The target is thioredoxin from Tritrichomonas foetus, a member of a family of small proteins that carry out thiol-disulfide exchange. The site spans a helix, the neighboring strands and several loops, including the amino terminus, and combines nonpolar and charged side chains. The binder is a nanobody (VHH) that reaches this surface with its CDR loops.

Target sequence: MNLDNFIDFNENKEKITEKIKSTNGLVVVDFMSPTCSDCRRLAAGLPSVVKAHPDVLFLAVDVSKVETARDDWDIQHIPDVRFYKGSAEHIATIVEGLANQVEEKIRELK

Starting nanobody sequence: QVQLQESGGGLVQPGGSLRLSCAASGTDISLDYMGWYRQAPGKERELVASILFISATDYAESVEGRFTISRDNVKNTLYLQMNSLKPEDTAMYYCRDESSESWGQGTQVTVSS

Backbone model:
Amino acid sequence: MNLDNFIDFNENKEKITEKIKSTNGLVVVDFMSPTCSDCRRLAAGLPSVVKAHPDVLFLAVDVSKVETARDDWDIQHIPDVRFYKGSAEHIATIVEGLANQVEEKIRELK
Amino acid sequence: QVQLQESGGGLVQPGGSLRLSCAASGTDISLDYMGWYRQAPGKERELVASILFISATDYAESVEGRFTISRDNVKNTLYLQMNSLKPEDTAMYYCRDESSESWGQGTQVTVSS
């Protein structure tokens, strides 16, 4: 199976912003850590959302690998899921949510 | 229905290596939250390694640096590479797909004392 619309994108803010701006359509960025229980709970359900929305780009950013991410993005709690469409400013955020909430937001914003 | 089949267990000397495989059917595991668990006689089942998405991995402290979880999306198979094996690694090893809450039947790893 080829899932072209999901990337582990452990990059700095400049590169993430460039990716968002260069993408035609909705971009969903999941700031997470594999050691976080809430992040694992979201990750359990997120694959089905990714498969159902091939026109949406999903980026996973592991804040334990991108040490500047919490400060650069002003992250208080994870998972912090942000929604973008053509601009560096997010159009929605879901913090400590579940996959069904993420999918509902995707349907709203498409 | 999701089915997980482990293989690759066996008897090995201390310091040896084994690679466990978990072949999945009934679902595409390419992004699934997956894990390897183990259970020694008289002990509780414990999480050994996990993988989220493409490569976001985590390990139990007792195996970090020795064990590596990985996934081959073409073969729809999860792996656990176990190096520098110790007698305390002796256990039944189980694959779990957390996204489907499915377990494999297990494969025995025995490290000779």

All structures here are computed models, so every effect on binding is a prediction rather than a measurement. Residues are numbered sequentially along each chain, not by an antibody scheme. Each step edits the baseline, meaning the best nanobody design so far.

## Step 1: Leu31Ile and Phe53Gly

Leu31Ile alters a CDR1 residue resting on target Leu3, Phe6, Pro47 and Val50, while Phe53Gly removes a CDR2 ring lying among target Phe6, Met32, Ala43, Leu46 and Ala60. The pair is computed to be strongly unfavorable. No reliable binding pose emerges. Emptying the ring's nonpolar pocket is a likely cause, although this step does not separate the edits.

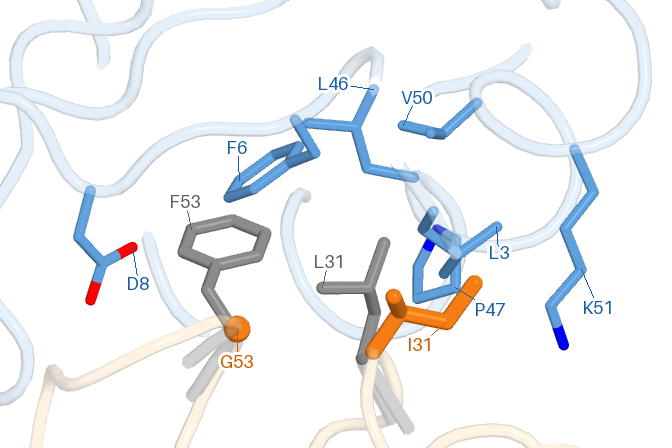
Leu31Ile and Phe53Gly overlaid on the earlier pose near target Phe6, Leu46 and Pro47, with old side chains gray, new ones orange and target residues blue. Each close-up shows one of several predicted models, with close polar atoms joined by dashes; some don't hold up in repeat predictions, and the text doesn't count them.

## Step 2: Ile54Pro

In CDR2, Ile54 lies against target Phe6 and Asp8. Replacing it with proline is computed to be strongly unfavorable, and the nanobody can no longer be placed with confidence. Proline restricts the backbone and lacks an amide hydrogen, which may suit this loop poorly.

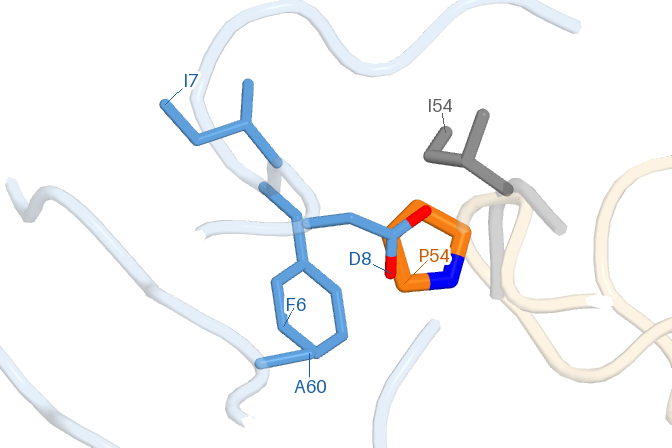
Ile54Pro beside target Phe6, Ile7, Asp8 and Ala60.

## Step 3: Ser30Tyr and Ile54Ser

Ser30Tyr enlarges a CDR1 residue that only grazes target Leu3, and Ile54Ser shortens the side chain against target Phe6 and Asp8. Together they are computed to be highly unfavorable. The model settles on no clear complex. Lost packing at position 54, added bulk at position 30, or both could be responsible.

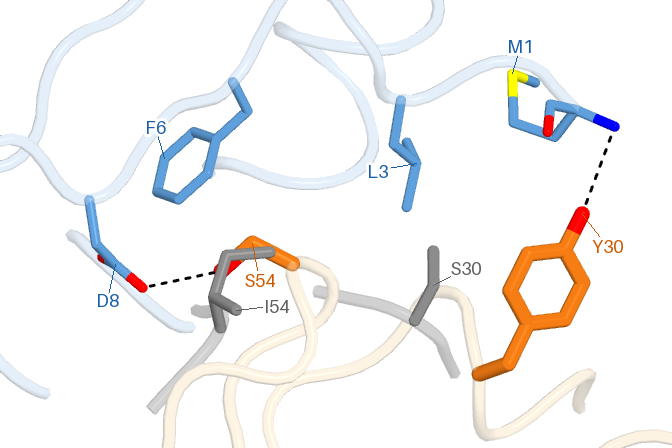
Ser30Tyr and Ile54Ser with target Met1, Leu3, Phe6 and Asp8.

## Step 4: Asp28Trp

Asp28 in CDR1 leans on target Lys51 and hydrogen-bonds to it through its own backbone. Tryptophan here is computed to be unfavorable by a wide margin. The pose becomes uncertain. A backbone bond needs no particular side chain, so aspartate may contribute by shaping the loop or by holding a negative charge near the lysine.

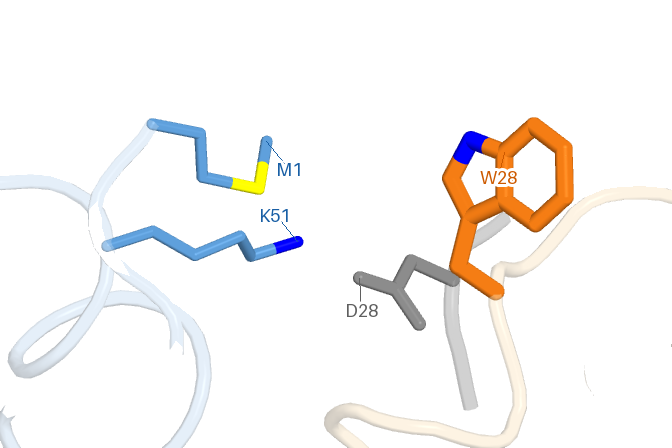
Asp28Trp near target Met1 and Lys51.

## Step 5: Asp32Phe and Leu52Tyr

Asp32Phe changes a CDR1 residue in faint contact with target Pro47 and Lys51, and Leu52Tyr changes a CDR2 residue against target Arg40 and Ala43. The combination is computed to be strongly unfavorable. It yields no dependable pose. Crowding beside the target helix and loss of the negative charge are both plausible explanations.

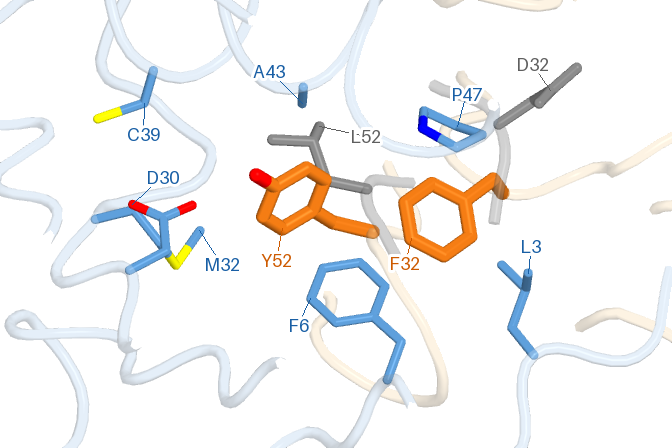
Asp32Phe and Leu52Tyr among target Phe6, Met32, Ala43 and Pro47.

## Step 6: Ser55Thr

Ser55 in CDR2 hydrogen-bonds to target Asp8 through both its backbone and its side chain. Ser55Thr is computed to be unfavorable, leaving the starting design as the baseline. Threonine keeps both bonds and adds one from its backbone to target Lys65, so the contacts do not explain the decline.

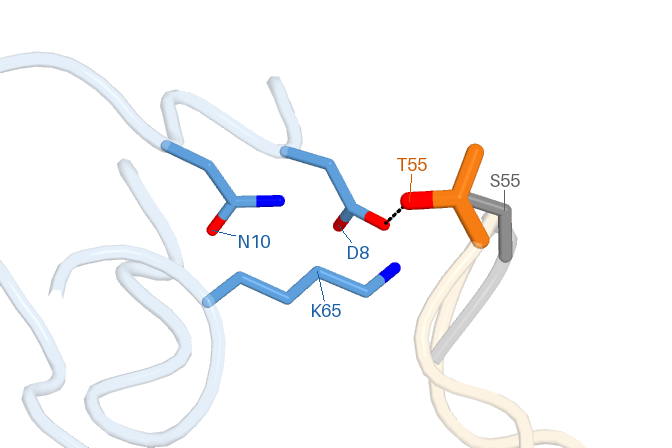
Ser55Thr with target Asp8, Asn10 and Lys65.

## Step 7: Leu52Ile and Ile54Arg

Leu52Ile reshapes the side chain against target Arg40 and Ala43, while Ile54Arg replaces the one against target Phe6 and Asp8. This pair is computed to be favorable, and both edits enter the baseline.

Ile52 now meets target Met32, Pro34 and Ala43. Arg54 hydrogen-bonds to the backbone of target Leu3 and Phe6, lies against target Asp8 and bonds to that residue through its own backbone. Arginine's reach and multiple hydrogen-bond donors probably suit this accessible stretch of target backbone, but this step alone cannot divide the credit.

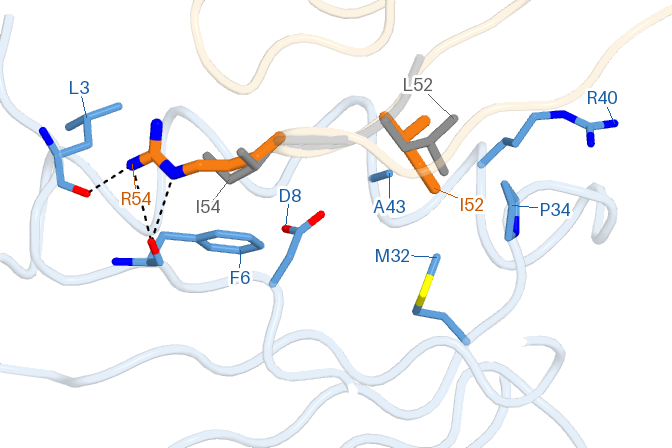
Leu52Ile and Ile54Arg with target Leu3, Phe6, Asp8, Met32, Pro34 and Ala43.

## Step 8: Leu31Ile

Leu31Ile, now made alone, moves the branch point of the side chain touching target Leu3, Phe6, Pro47 and Val50. The edit is computed to be favorable and is carried forward.

Ile31 keeps the same partners, but nearby Thr27 gains a hydrogen bond and Asp32 a salt bridge, both with target Lys51. Elsewhere, Ile52 trades target Met32 for Arg40, and nanobody Asp58 and Ser99 lose packing against target Pro34 and Ala44, respectively. Isoleucine may seat CDR1 better around the lysine. The result also points to Phe53Gly as the likelier liability in step 1, though the baseline differs.

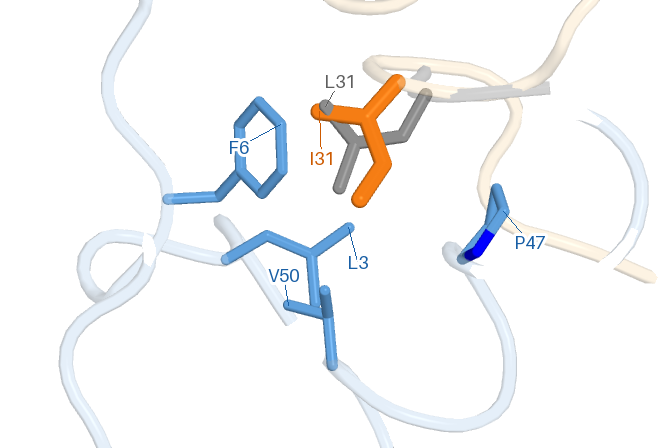
Leu31Ile among target Leu3, Phe6, Pro47 and Val50.

## Step 9: Asp28Ala

Asp28Ala trims the CDR1 residue whose backbone bonds to target Lys51. The effect is computed to be strongly unfavorable, with no well-defined complex. Since a small replacement fares as poorly as tryptophan, the loss of aspartate itself seems more important than bulk.

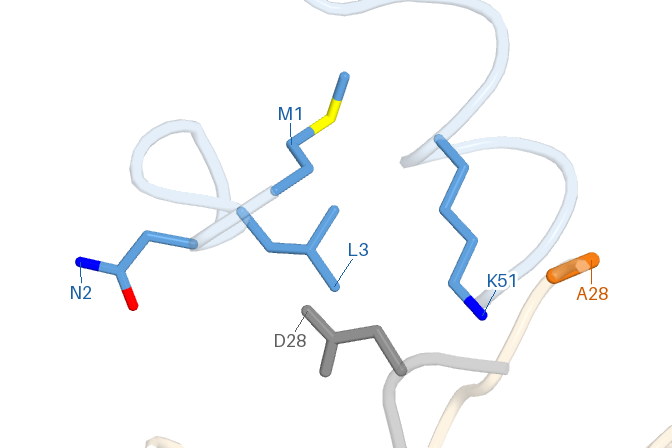
Asp28Ala superimposed on the earlier pose near target Met1, Leu3 and Lys51.

## Step 10: Ile31Glu and Ile52Gln

Ile31Glu puts a charge where the nanobody meets target Leu3, Phe6, Pro47 and Val50, and Ile52Gln puts an amide where it meets target Pro34, Arg40 and Ala43. These edits are computed to be highly unfavorable. No convincing pose remains. Burying polar groups against largely nonpolar surfaces is probably costly, though each edit's share is unknown.

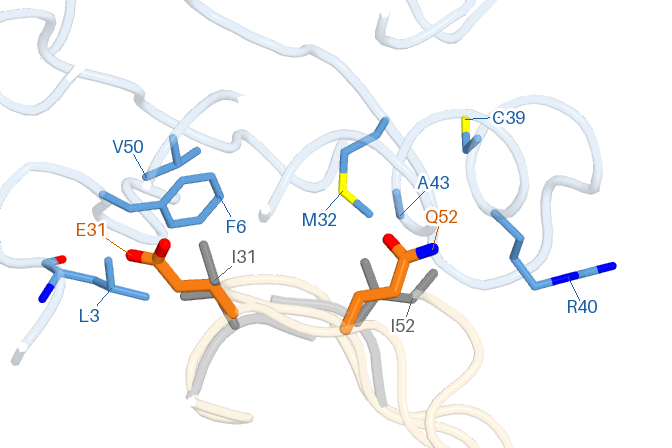
Ile31Glu and Ile52Gln laid over the earlier pose, with target Leu3, Phe6, Arg40 and Ala43.

## Step 11: Arg54Ile

In the baseline, Arg54 bonds to the backbone of target Asn2, Leu3 and Phe6, and both touches and bonds to target Asp8. Reverting to isoleucine is computed to be unfavorable, so arginine stays.

Ile54 rests on target Phe6 and Asp8 without those hydrogen bonds. Nanobody Thr27 also loses its bond to target Lys51, while nanobody Asn73 gains a backbone-to-backbone bond with target Met1. The reversal shows a predicted benefit of arginine itself, probably from its polar contacts.

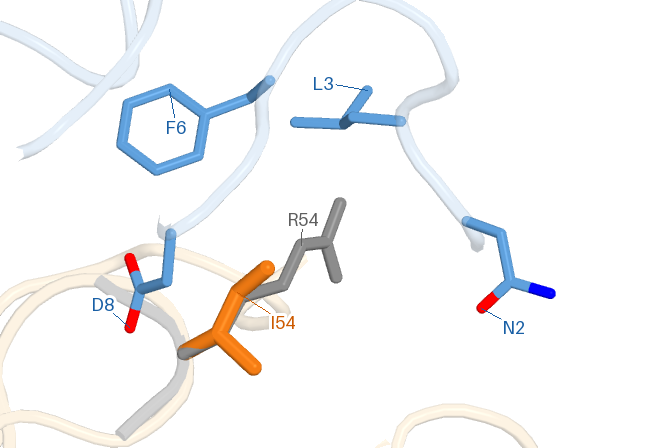
Arg54Ile beside target Asn2, Leu3, Phe6 and Asp8.

## Step 12: Ser55Phe

Ser55Phe replaces a residue that bonds to target Asp8 through its hydroxyl and to target Asp8 and Lys65 through its backbone. It is computed to be strongly unfavorable. The nanobody has no reliable placement, possibly because a large nonpolar ring cannot fit this polar spot without disturbing CDR2.

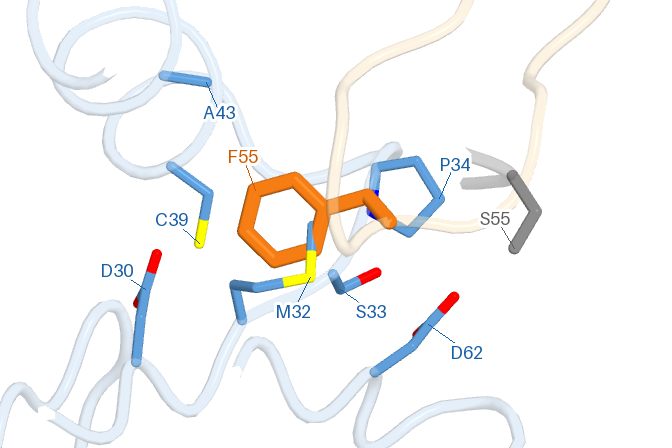
Ser55Phe overlaid on the earlier pose near target Asp30, Met32, Pro34 and Asp62.

## Step 13: Asp32Ala

Nanobody Asp32 sits against target Pro47 and forms a salt bridge with target Lys51. Cutting it back to alanine is computed to be unfavorable by a large margin. Ala32 only brushes the proline, the salt bridge is gone, and nanobody Thr27 and Asp28 both lose their bonds to the lysine. The carboxylate therefore appears to organize a whole cluster of CDR1 contacts.

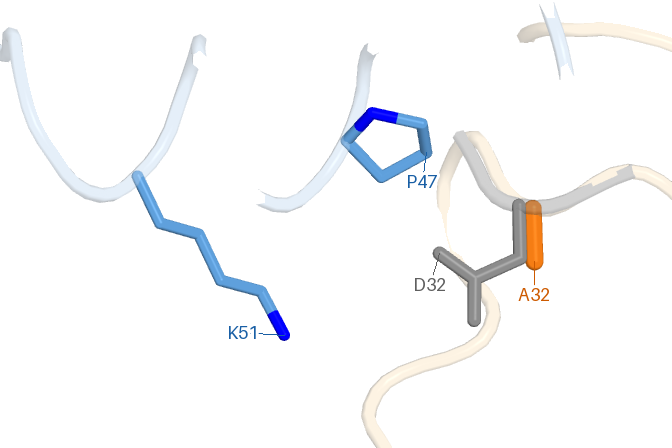
Asp32Ala with target Pro47 and Lys51.

## Step 14: Arg54Ser

Arg54Ser shortens the side chain that runs along target Asp8 to the backbone of target Asn2, Leu3 and Phe6. This edit is computed to be highly unfavorable. The pose is unresolved. Serine is probably too short to supply either arginine's hydrogen bonds or isoleucine's packing, which is consistent with step 3.

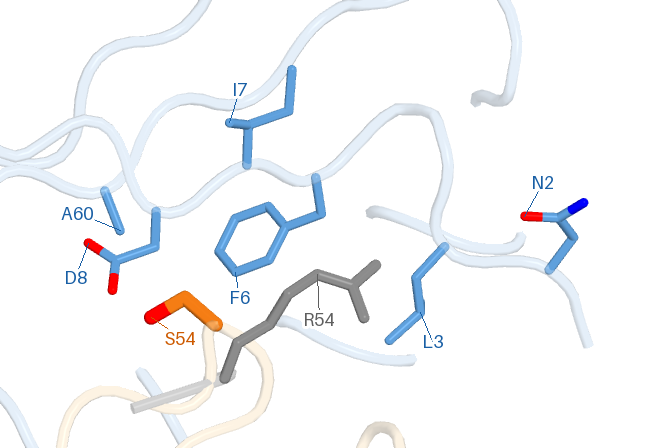
Arg54Ser near target Asn2, Leu3, Phe6 and Asp8.

## Step 15: Ile52Thr

Ile52 contacts target Pro34, Arg40 and Ala43. Threonine, similarly branched but smaller and more polar, is computed to be strongly unfavorable in its place. No trustworthy pose is found, suggesting that the position needs nonpolar bulk and that branching alone is insufficient.

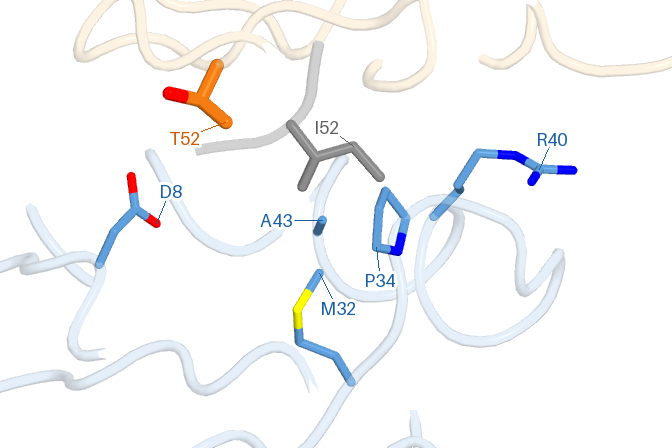
Ile52Thr among target Met32, Pro34, Arg40 and Ala43.

## Step 16: Phe53Tyr

Phe53Tyr adds a hydroxyl to the ring surrounded by target Phe6, Met32, Ala43, Leu46 and Ala60. The addition is computed to be favorable and joins the baseline.

Tyr53 retains these neighbors and gains a hydrogen bond to target Asp30. Meanwhile, Ile52 shifts from target Arg40 back to Met32, and Ser55 loses its backbone bond to target Lys65. Tyrosine likely suits the pocket because its ring covers the nonpolar walls while its hydroxyl reaches an acidic partner.

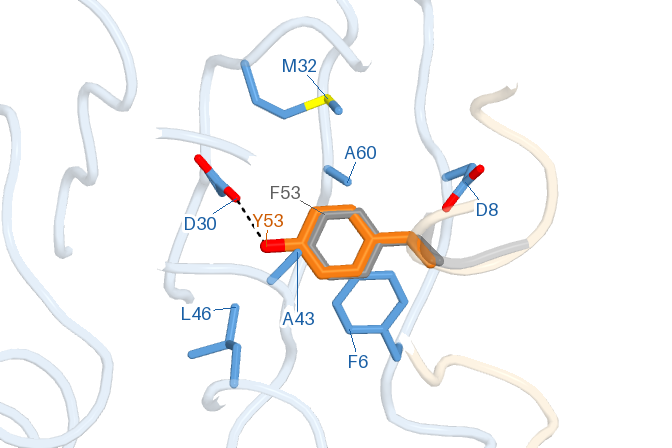
Phe53Tyr with target Phe6, Asp30, Met32, Ala43, Leu46 and Ala60.

## Step 17: Asp28Phe

Asp28Phe places an aromatic ring on the residue whose backbone bonds to target Lys51. The outcome is computed to be strongly unfavorable, and the binding arrangement is uncertain. Together with tryptophan and alanine, this suggests a role for aspartate's charge or its influence on loop shape, which the backbone contact alone does not reveal.

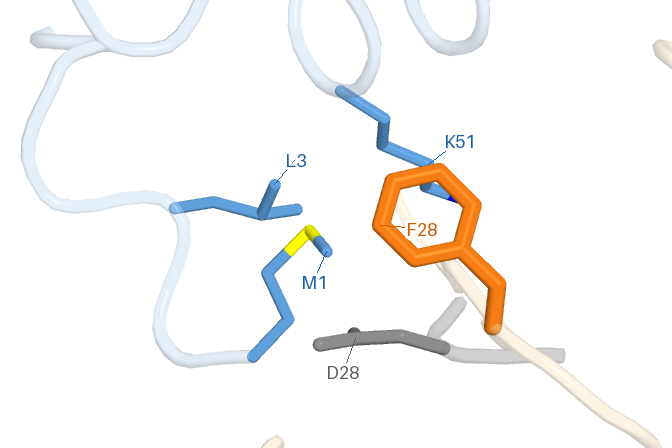
Asp28Phe superimposed on the earlier pose beside target Met1, Leu3 and Lys51.

## Step 18: Ser55Asn

Ser55Asn exchanges a hydroxyl for an amide where both side chain and backbone bond to target Asp8. It is computed to be roughly neutral, and the baseline keeps serine. Asn55 retains only the backbone bond. The side-chain bond thus seems dispensable, and shape may matter more, given the results for branched threonine and bulky phenylalanine.

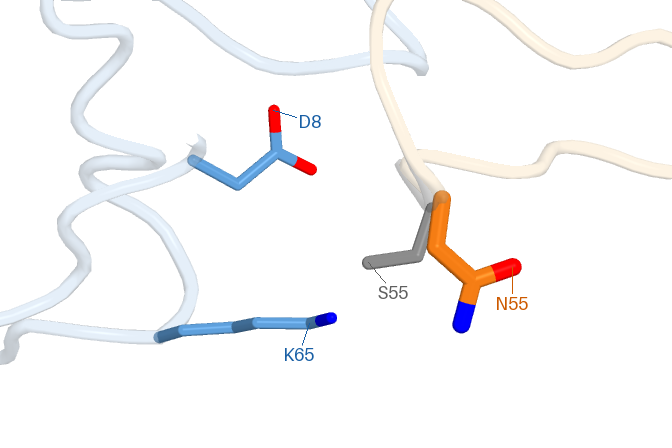
Ser55Asn near target Asp8 and Lys65.

## Step 19: Arg54Pro

Arg54Pro replaces the residue that bonds to the backbone of target Leu3 and Phe6 and engages target Asp8 by packing and a backbone bond. Proline is computed to be strongly unfavorable and is not retained.

Pro54 keeps only the packing against target Asp8, and Ile52 loses target Met32, Pro34 and Ala43. New contacts appear from Ile31 to target Lys51, from Ile52 to target Arg40, and as a hydrogen bond from Tyr53 to the backbone of target Phe6. They apparently cannot offset the lost bonds and a probable distortion of CDR2.

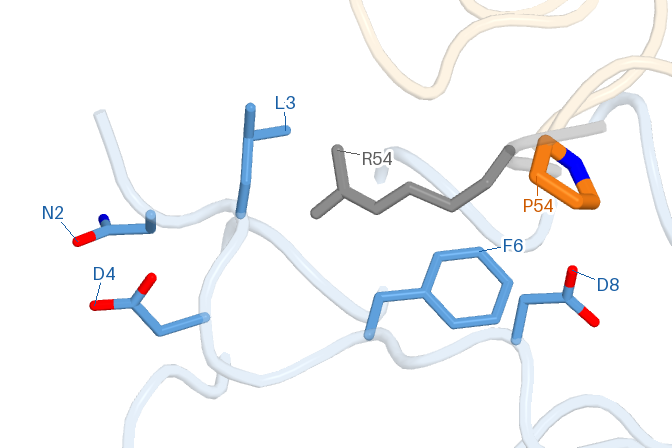
Arg54Pro beside target Asn2, Leu3, Phe6 and Asp8.

## The resulting design

The best design is the baseline set in step 16, carrying Leu31Ile, Leu52Ile, Phe53Tyr and Ile54Arg. Relative to the start, this combination is computed to be strongly favorable, and its interface is modeled with confidence.

Final nanobody sequence: QVQLQESGGGLVQPGGSLRLSCAASGTDISIDYMGWYRQAPGKERELVASIIYRSATDYAESVEGRFTISRDNVKNTLYLQMNSLKPEDTAMYYCRDESSESWGQGTQVTVSS

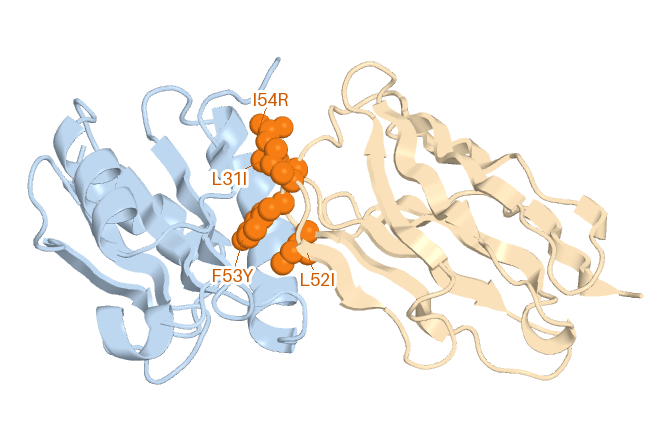
The whole final complex, with the target pale blue, the nanobody pale orange and side chains that differ from the start as orange spheres.

## What the predictions favor

The predictions favor a nonpolar core flanked by polar contacts, supplied mainly by CDR1 and CDR2. At nanobody position 53 they favor an aromatic ring, preferably tyrosine, which occupies the pocket and bonds to target Asp30. Position 31 does best with isoleucine against target Leu3, Phe6, Pro47 and Val50. Position 52 suits a medium-sized aliphatic side chain, although isoleucine is never compared with leucine in isolation.

On one flank, arginine is the preferred residue at position 54, where it reaches the target backbone, and serine or asparagine suits position 55 beside target Asp8. On the other, aspartates are favored at positions 28 and 32, which join Thr27 around target Lys51. Nanobody Tyr33, Ala56, Asp58 and the CDR3 residue Ser99 also contact the target, but their preferences are untested.

The predictions argue against nonpolar replacements for Asp28 or Asp32, proline or serine at position 54, threonine at position 52, and threonine or phenylalanine at position 55. With less certainty, because the evidence comes from paired edits, they also discourage removing the ring at position 53 or placing a negative charge at position 31.